The target is a DUF2203 family protein from Archaea, possibly a single domain of it.

Target sequence: MSDTSEVPIYSGRPMSITDLLNHETAISEIPSGAKIVTIEEARMGLKEASRCLVELQAISDISGDLTEELDIILESYDSKHDHVTEIADYLASMIQSWHSVVKRLESTGARMACLELGRLEWYGVVDEKVVQYSWCIGEEDIEWYHELNSSFLSRKPLIEA

Starting minibinder sequence: MSEEDELLSEEEQEEKFKKLKEVLKSSNYSPKMKDSILTYFKVRMPYMTKKEFDEKLKLLEKA

The two are predicted to dock like this:
């Protein structure tokens, strides 16, 4: 008779993957400890996530350029030469920046699906099933999802279930 | 004087470099970032202590 409070699935909080596994679905391929978010949370974080993605693309390109330069100057200088050290220190700072930006990206719930093609994904829930929301650079908002066992090419439009 | 404060020997460098490659294989770094990390360690590893290497490797494993 008493309607005791269980927290509603859509109360604005991500539903834990453990709760899903215990009650509703046999979810065999979700990484342990994966963060699940609502579409509203993913959309609120999209601007920051997309900035992080572009920053990671830039860091990757700069690091590649520094690596090529380092390879060239090592043909003429030993590794203790000031110029070699200077480039190596800059490369170290780029590696640290990559780590920092990935942490910012992860704080939005986003996962880097493909850096080169500019794709982000979030674990979410549609119609009580765990799915992946899908977004690509150039899209204005997160409007697509796909099932865990499918891919970007099989994306379906969100209907705001 | 402890072993952690000593520079890596050439044999230790080869062993540590193999471990670095294993860590990068399972990471989400881009291919360019993986190459950059490997090149950085090739240049700097002869001047690292065991402690310094282990600290840097732990940071990579967390990513």
């Amino acid at each position: 008779m008493s309607d005791t409070s269980e927290v509603p699935i859509y109360s604005g909080r991500p539903m834990s993957i453990t709760d899903l596994l215990n009650h509703e679905t046999a979810i065999s391929e979700i990484p342990s400890g994966a963060k699940i978010v609502t579409i509203e949370e993913a959309r609120m974080g999209l601007k920051e996530a997309s900035r992080c993605l572009v920053e990671l693309q830039a860091i990757s390109d700069i690091s590649g350029d520094l690596t090529e330069e380092l390879d060239i100057i090592l043909e003429s200088y030993d590794s203790k030469h000031d110029h070699v050290t200077e480039i190596a220190d800059y490369l170290a700072s780029m590696i640290q920046s990559w780590h920092s930006v990935v942490k910012r990206l992860e704080s939005t719930g986003a996962r880097m699906a493909c850096l080169e093609l500019g794709r982000l994904e979030w674990y979410g829930v549609v119609d009580e099933k765990v799915v992946q929301y899908s977004w690509c650079i150039g899209e204005e908002d997160i409007e697509w999802y796909h099932e865990l066992n499918s891919s970007f090419l099989s994306r379906k439009p969100l209907i705001e279930a | 004087m402890s072993e952690e404060d000593e520079l890596l020997s050439e044999e230790e460098q080869e062993e540590k470099f193999k471990k670095l490659k294993e860590v990068l294989k399972s990471s989400n770094y881009s291919p360019k970032m993986k190459d950059s990390i490997l090149t950085y360690f090739k240049v700097r590893m002869p001047y690292m202590t065991k402690k310094e290497f282990d600290e840097k490797l732990k940071l990579l494993e967390k990513a």

Nothing here rests on measurement; every structure and every effect on binding is a prediction.

Step 1 introduces Ser30→Ala, Val43→Phe and Ala63→Arg into the starting design, the first incumbent. With these mutations, the binder is expected to bind far less tightly. Originally, binder Ser30 hydrogen-bonds to target Ser60, Val43 rests against target Leu70, and Ala63 grazes target His99. The variant cannot be placed reliably on the target, so its contacts are unknown. A lost hydroxyl or an oversized side chain could be responsible, and all three mutations are discarded.

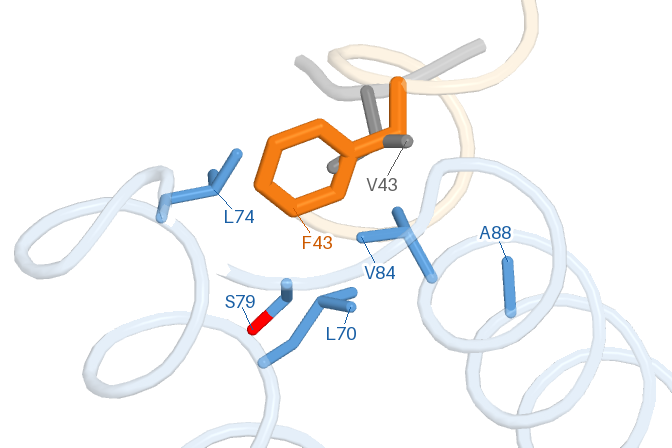
Binder Val43→Phe near target Leu70, Leu74 and Val84, with the old side chain gray, the new one orange and target residues blue. Here and below, any dashes link polar atoms that lie close in one sampled model; a bond that most other predictions lack is treated as absent in the text.

Step 2 makes Ser30→Gly alone. Following this mutation, the modelled complex is less stable. The binder loop gives up its hydrogen bond to target Ser60, and the glycine only brushes target Trp98. Glycine also makes a backbone more flexible, which may add to the cost. Ser30 stays.

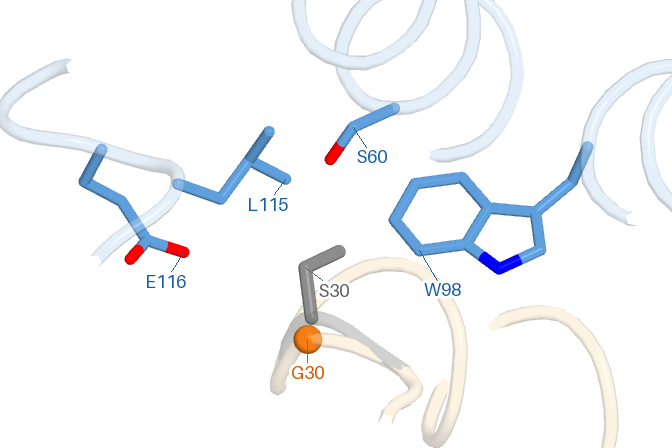
Binder Ser30→Gly beside target Ser60 and Trp98.

Step 3 combines Met33→Phe, Tyr47→Ala and Ala63→Lys. Set against the incumbent, the variant is predicted to bind about the same. Binder Phe33 keeps methionine's contacts with target Ile59, Ser63, Ile95 and Trp98, losing only Ser60, so this largely hydrophobic site seems to accept either residue. Ala47 abandons target Ser79 and Lys80, and Lys63 skims target Val102 and Glu106.

Binder Lys32 also loses contact with target Ser60, while Ser30 trades its hydrogen bond there for contact with target Leu115. That bond therefore appears dispensable in some settings. The incumbent stands.

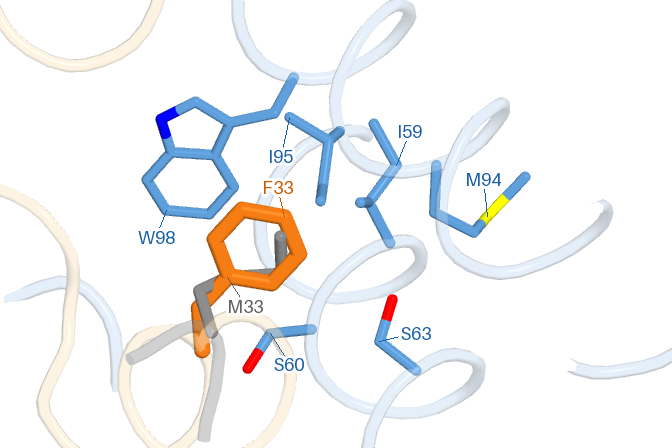
Binder Met33→Phe among target Ile59, Ser63, Ile95 and Trp98.

Step 4 tests Tyr47→His. If this mutation is made, the binder is expected to bind about equally well. Histidine, another polar aromatic residue, reproduces both the hydrogen bond to target Ser79 and the contact with target Lys80. Binder Ala63 also settles against target His99, without evident benefit. Tyr47 is retained.

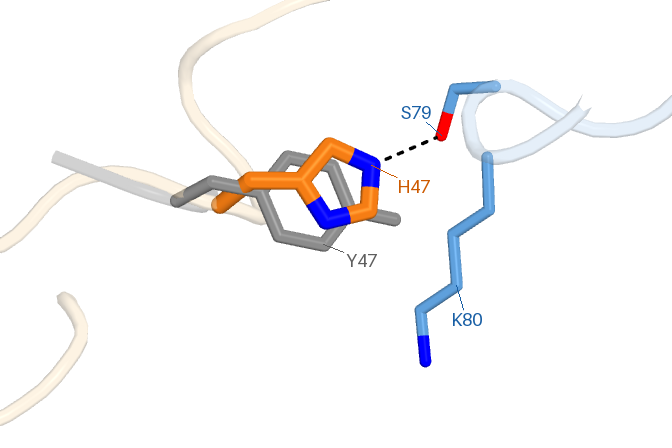
Binder Tyr47→His next to target Ser79 and Lys80.

Step 5 brings together Ser36→Lys, Ile37→Val and Leu60→Val. This mutant looks like a large setback for predicted binding. In the incumbent, binder Ser36 lies against target Ser63, hydrogen-bonding to its backbone and to target Thr67. Binder Ile37 rests on target Ile95, which Leu60 just reaches. No trustworthy complex emerges for the variant. A long, charged lysine may not fit where the helices approach so closely, but its effect cannot be separated from that of the two valines. None is kept.

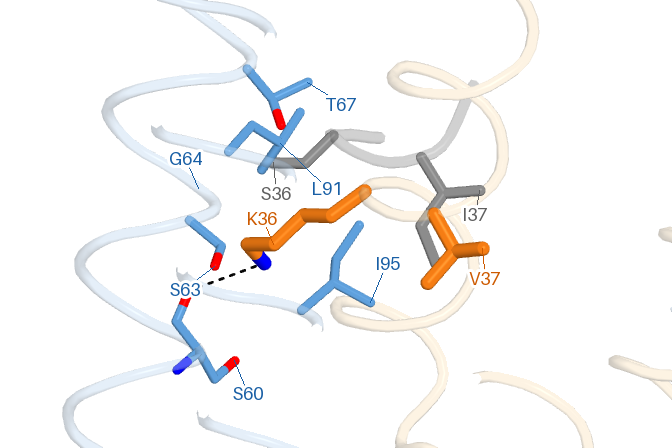
Binder Ser36→Lys and Ile37→Val facing target Ser63, Thr67 and Ile95.

Step 6 changes the same serine by itself, Ser36→Ala. The binder bearing this mutation is predicted to engage the target more tightly than the incumbent does. Both hydrogen bonds disappear, leaving only the contact with target Ser63. An interfacial hydrogen bond must repay the cost of stripping water from its partners, and these may not have done so. Alanine also favors a helix more than serine does, which could steady the binder's second helix. The Ala36 variant becomes the incumbent.

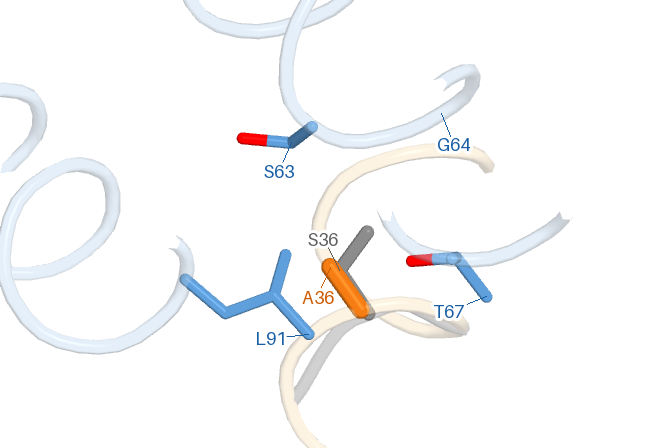
Binder Ser36→Ala opposite target Ser63 and Thr67.

Step 7 applies Ile37→Val, Tyr40→Trp and Arg44→Val. With these mutations, the binder is expected to bind about as tightly as the incumbent. Binder Val37 still reaches target Ile95. Trp40 keeps tyrosine's contacts with target Ala88 and Ala92, adds Leu91, and hydrogen-bonds to the Ala88 backbone. Val44 loses arginine's marginal contact with target Thr85 and Ala88.

Nearby, binder Ala36 gains target Leu91 and Val43 gains target Val84. The site evidently has room for a larger ring, but the added contacts bring no net gain and the set is dropped.

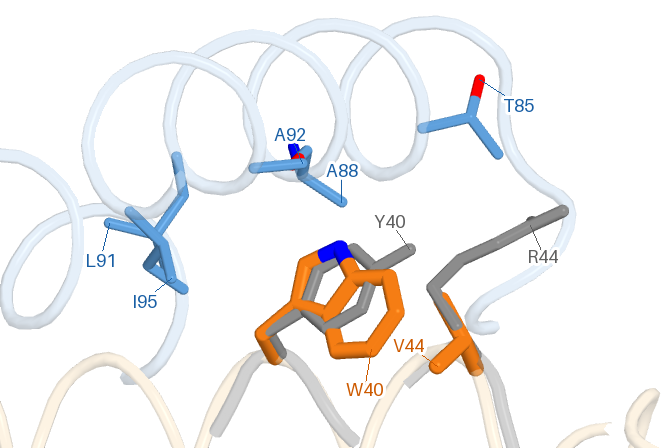
Binder Tyr40→Trp and Arg44→Val along target Thr85, Ala88, Leu91 and Ala92.

Step 8 comprises Tyr29→Arg, Asp35→Glu and Arg44→Ala. Following these mutations, the complex is predicted to be far less stable. In the incumbent, binder Tyr29 lies against target Trp98 and His99 and hydrogen-bonds to the histidine. Asp35 merely grazes target Thr67, and Arg44 is similarly peripheral. The variant has no dependable binding arrangement. Losing the aromatic ring is the likeliest cause, since the previous step tolerates shortening residue 44, but this remains an inference. The incumbent is unchanged.

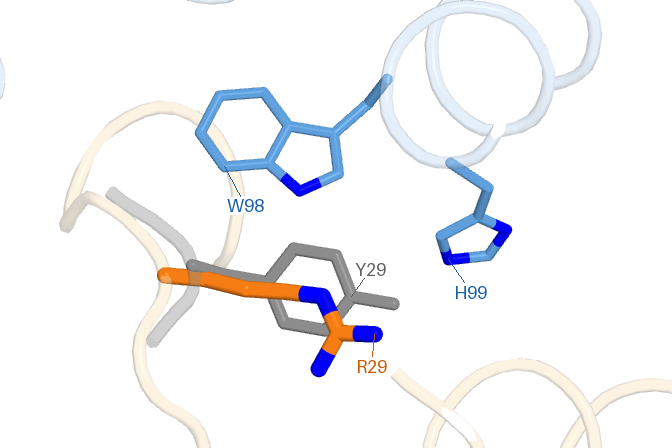
Binder Tyr29→Arg by target Trp98 and His99, with the variant overlaid on the incumbent's pose.

Step 9 isolates Tyr40→Phe. Compared with the incumbent, this variant has about the same computed affinity. Binder Phe40 retains target Ala88 and Ala92 and extends to Leu91 and Ile95. The tyrosine hydroxyl seems unnecessary on this nonpolar surface, though the wider contact brings no clear advantage. The mutation is not adopted here.

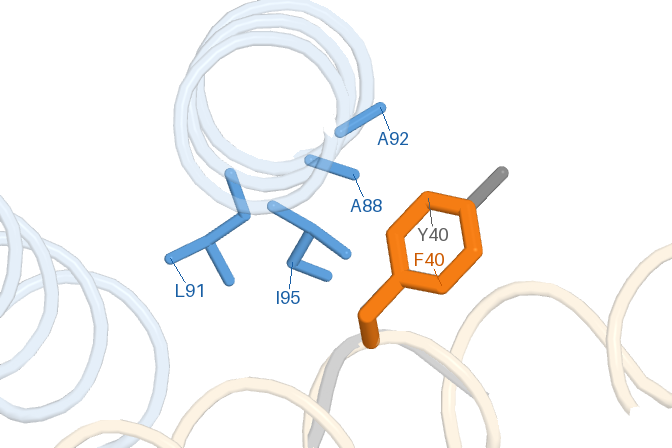
Binder Tyr40→Phe against target Ala88, Leu91, Ala92 and Ile95.

Step 10 combines Asp35→Tyr, Tyr40→Gln and Arg44→Lys. If these mutations are made, the binder is predicted to bind about equally well. Binder Tyr35 reaches target Thr67 and Asp71, hydrogen-bonding to the latter. Gln40 contacts target Ala88 and Leu91 but loses Ala92. Lys44 rests on Ala88 and forms a salt bridge with target Asp89, while binder Val43 gains target Val84 and Ala88. The new polar interactions may offset the missing ring, or each change may matter little. The incumbent remains.

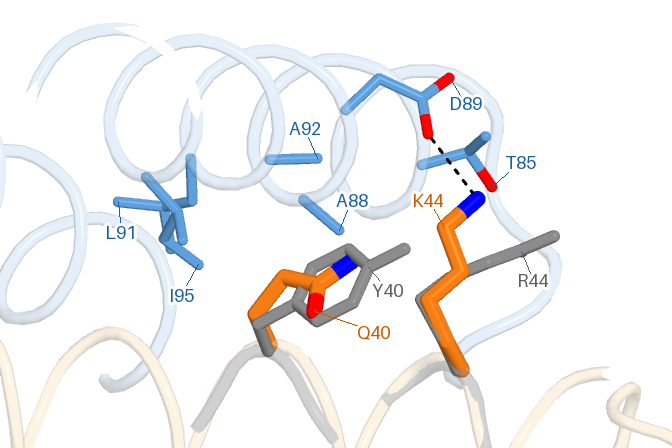
Binder Tyr40→Gln and Arg44→Lys near target Ala88, Asp89 and Leu91.

Step 11 introduces Lys32→Met, Leu59→Met and Ala63→Arg. In the prediction, this mutant looks like a much weaker binder. Binder Met32 still touches target Ser60 but loses lysine's contact with target Gly64 and its salt bridge to Asp61. Met59 gives up leucine's faint contact with target His99. Arg63 lies against His99 and Val102, and Ala36 gains target Leu91. Leaving the acidic Asp61 without its partner is a plausible cause, although the other two mutations may contribute. All are discarded.

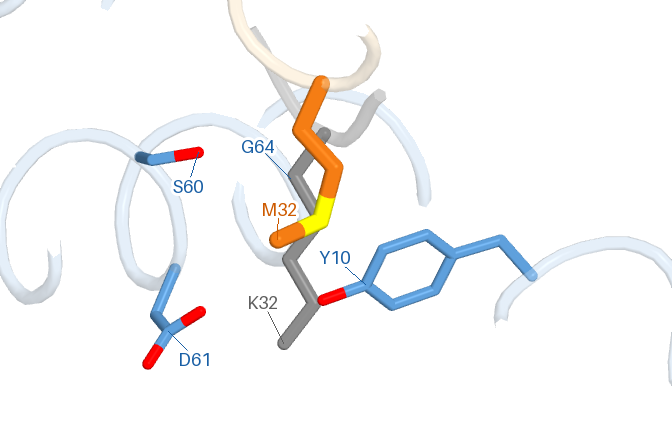
Binder Lys32→Met beside target Ser60, Asp61 and Gly64.

Step 12 makes Ala36→Val, Leu59→Met and Leu60→Lys. The binder bearing these mutations is expected to engage the target far less tightly than the incumbent does. Binder Val36 adds target Ile95 to its contact with Ser63, Met59 brushes target Gln96 and His99, and Lys60 rests on His99.

Elsewhere, binder Ser30 loses its hydrogen bond to target Ser60, and Met33 loses target Ile59. The branched valine may push the helix out of place, or a charge replacing Leu60 may disturb the binder's own packing. The incumbent is kept.

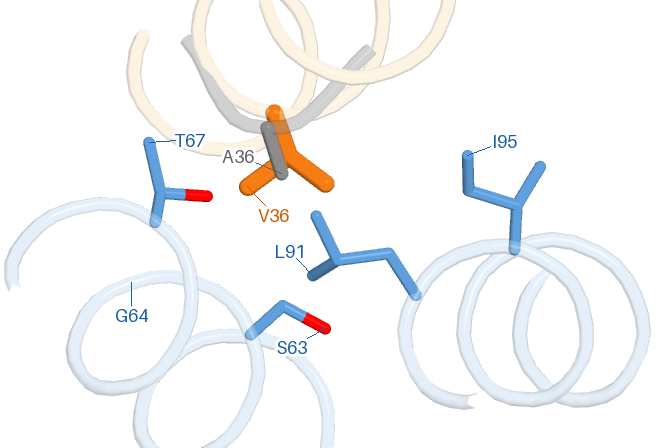
Binder Ala36→Val near target Ser63 and Ile95.

Step 13 tests Tyr47→Ala alone. With this mutation, the binder is expected to bind roughly as tightly as before. The hydrogen bond to target Ser79 and the contact with target Lys80 vanish, while binder Val43 picks up target Val84. Since histidine and alanine both substitute with little effect, this loop position probably contributes little. Tyr47 stays.

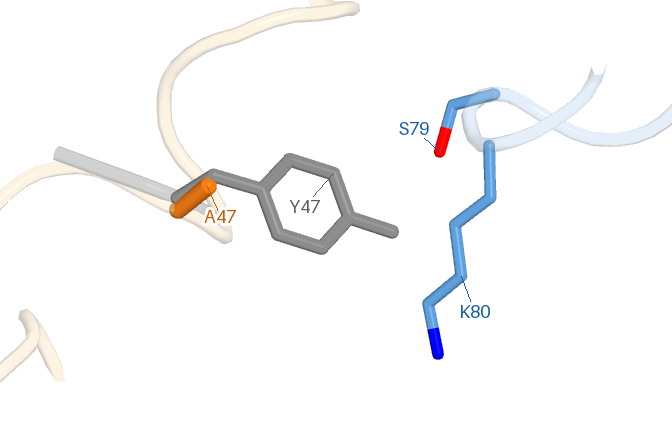
Binder Tyr47→Ala by target Ser79 and Lys80.

Step 14 joins Thr39→Ala, Tyr40→Phe and Leu59→Tyr. Following these mutations, the modelled complex is more stable. Binder Ala39 only skims target Thr67, Leu70 and Leu91, whereas threonine pressed against the first two. Phe40 adds target Leu91 to Ala88 and Ala92, and Val43 gains target Val84. On the third helix, Tyr59 turns a glancing contact with target His99 into close packing and a hydrogen bond.

Tyr40→Phe alone is neutral in step 9, so the gain probably involves the new tyrosine, the smaller and helix-favoring alanine, or the combination. All three are carried forward in the new incumbent.

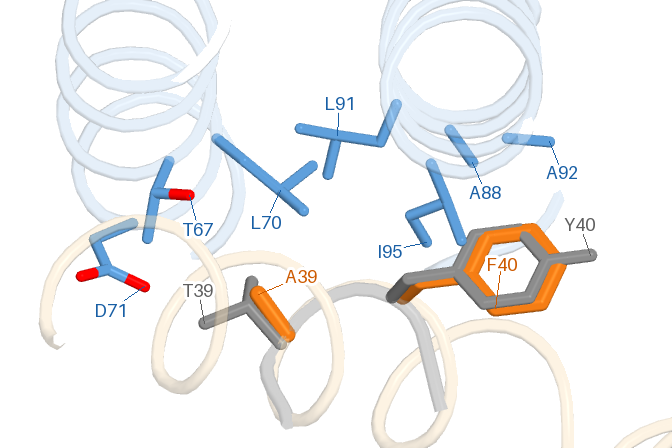
Binder Tyr40→Phe and Thr39→Ala facing target Thr67, Leu70, Ala88, Leu91 and Ala92.

Step 15 makes the single mutation Val43→Asn. Relative to the incumbent, the variant is predicted to bind far more weakly. Binder Val43 nestles among target Leu70, Ser79 and Val84, whereas the asparagine variant finds no convincing placement on the target. A polar amide is probably costly to bury in this mostly hydrophobic patch, and asparagine is also a poor helix former. Val43 is retained.

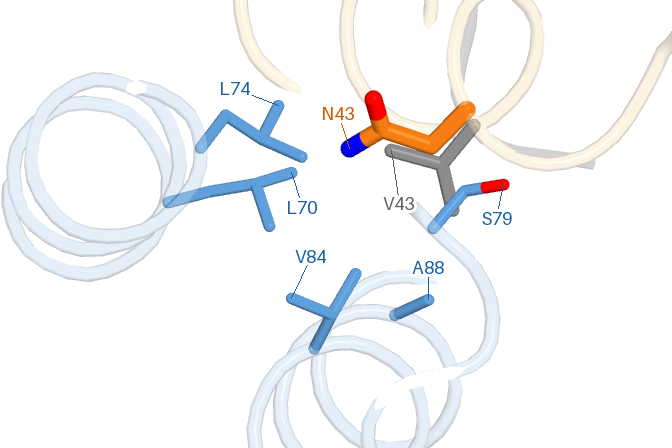
Binder Val43→Asn among target Leu70, Ser79 and Val84, with the variant overlaid on the incumbent's pose.

Step 16 combines Asn28→Asp, Lys32→Arg and Phe40→Pro. If these mutations are made, the binder is expected to bind much worse. Binder Asp28 grazes target Trp98 and Met112 just as asparagine does. Arg32 preserves the salt bridge to target Asp61 and the contact with Gly64, but leaves Ser60. Pro40 keeps only target Leu91, losing Ala88 and Ala92, and binder Ser30 slips off target Trp98. Proline is the main suspect because it disrupts helices, though it is not tested alone. The set is rejected.

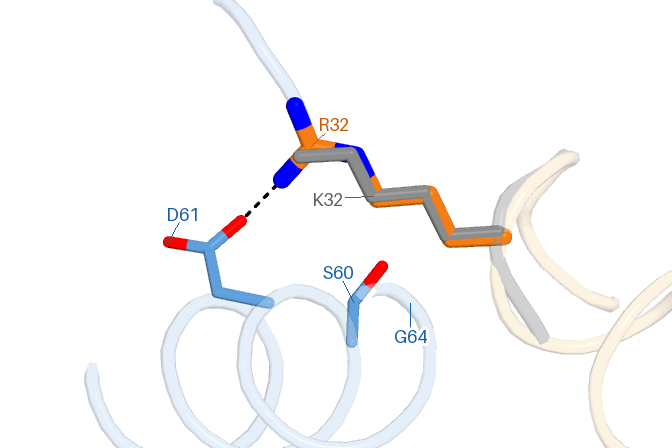
Binder Lys32→Arg next to target Ser60, Asp61 and Gly64.

The best design overall comes from step 14. It carries Ser36→Ala, Thr39→Ala, Tyr40→Phe and Leu59→Tyr, has a confidently modelled interface, and is predicted to bind far better than the starting design.

Final sequence: MSEEDELLSEEEQEEKFKKLKEVLKSSNYSPKMKDAILAFFKVRMPYMTKKEFDEKLKYLEKA

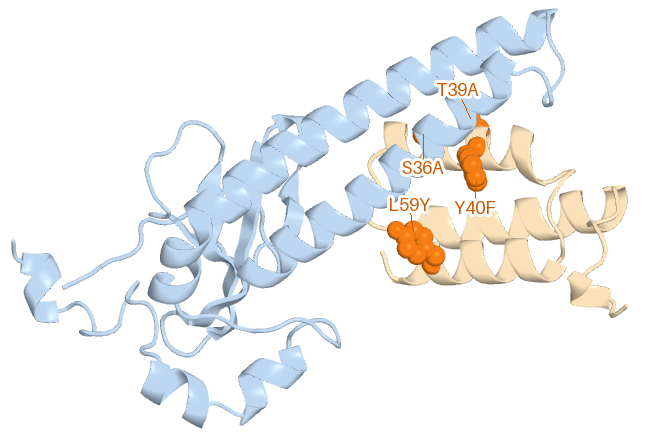
The final complex, with the target pale blue, the binder pale orange and side chains that differ from the start as orange spheres.

Against this target, the predictions favor a binder helix with a nonpolar face. Binder Met33 and Ile37 cover the region around target Ile95, with Met33 also reaching Ile59 and Trp98. Phe40 covers target Ala88, Leu91 and Ala92, although several other side chains serve there. Two preferences rest on single mutations: alanine over serine at binder position 36, opposite target Ser63, and valine over asparagine at 43, against target Leu70 and Val84.

Around this face, the predictions favor keeping binder Ser30 near target Ser60. With less certainty, they support a positive charge at binder position 32 for target Asp61, alanine at 39, and tyrosines at 29 and 59 around target Trp98 and His99. Binder positions 44 and 47 appear tolerant of change.

The mutations to avoid are glycine at binder position 30 and asparagine at 43 and, judging only from combined mutations, bulky residues at 36, arginine at 29 and proline within the interface helix. Extra contacts and hydrogen bonds do not by themselves guarantee tighter predicted binding.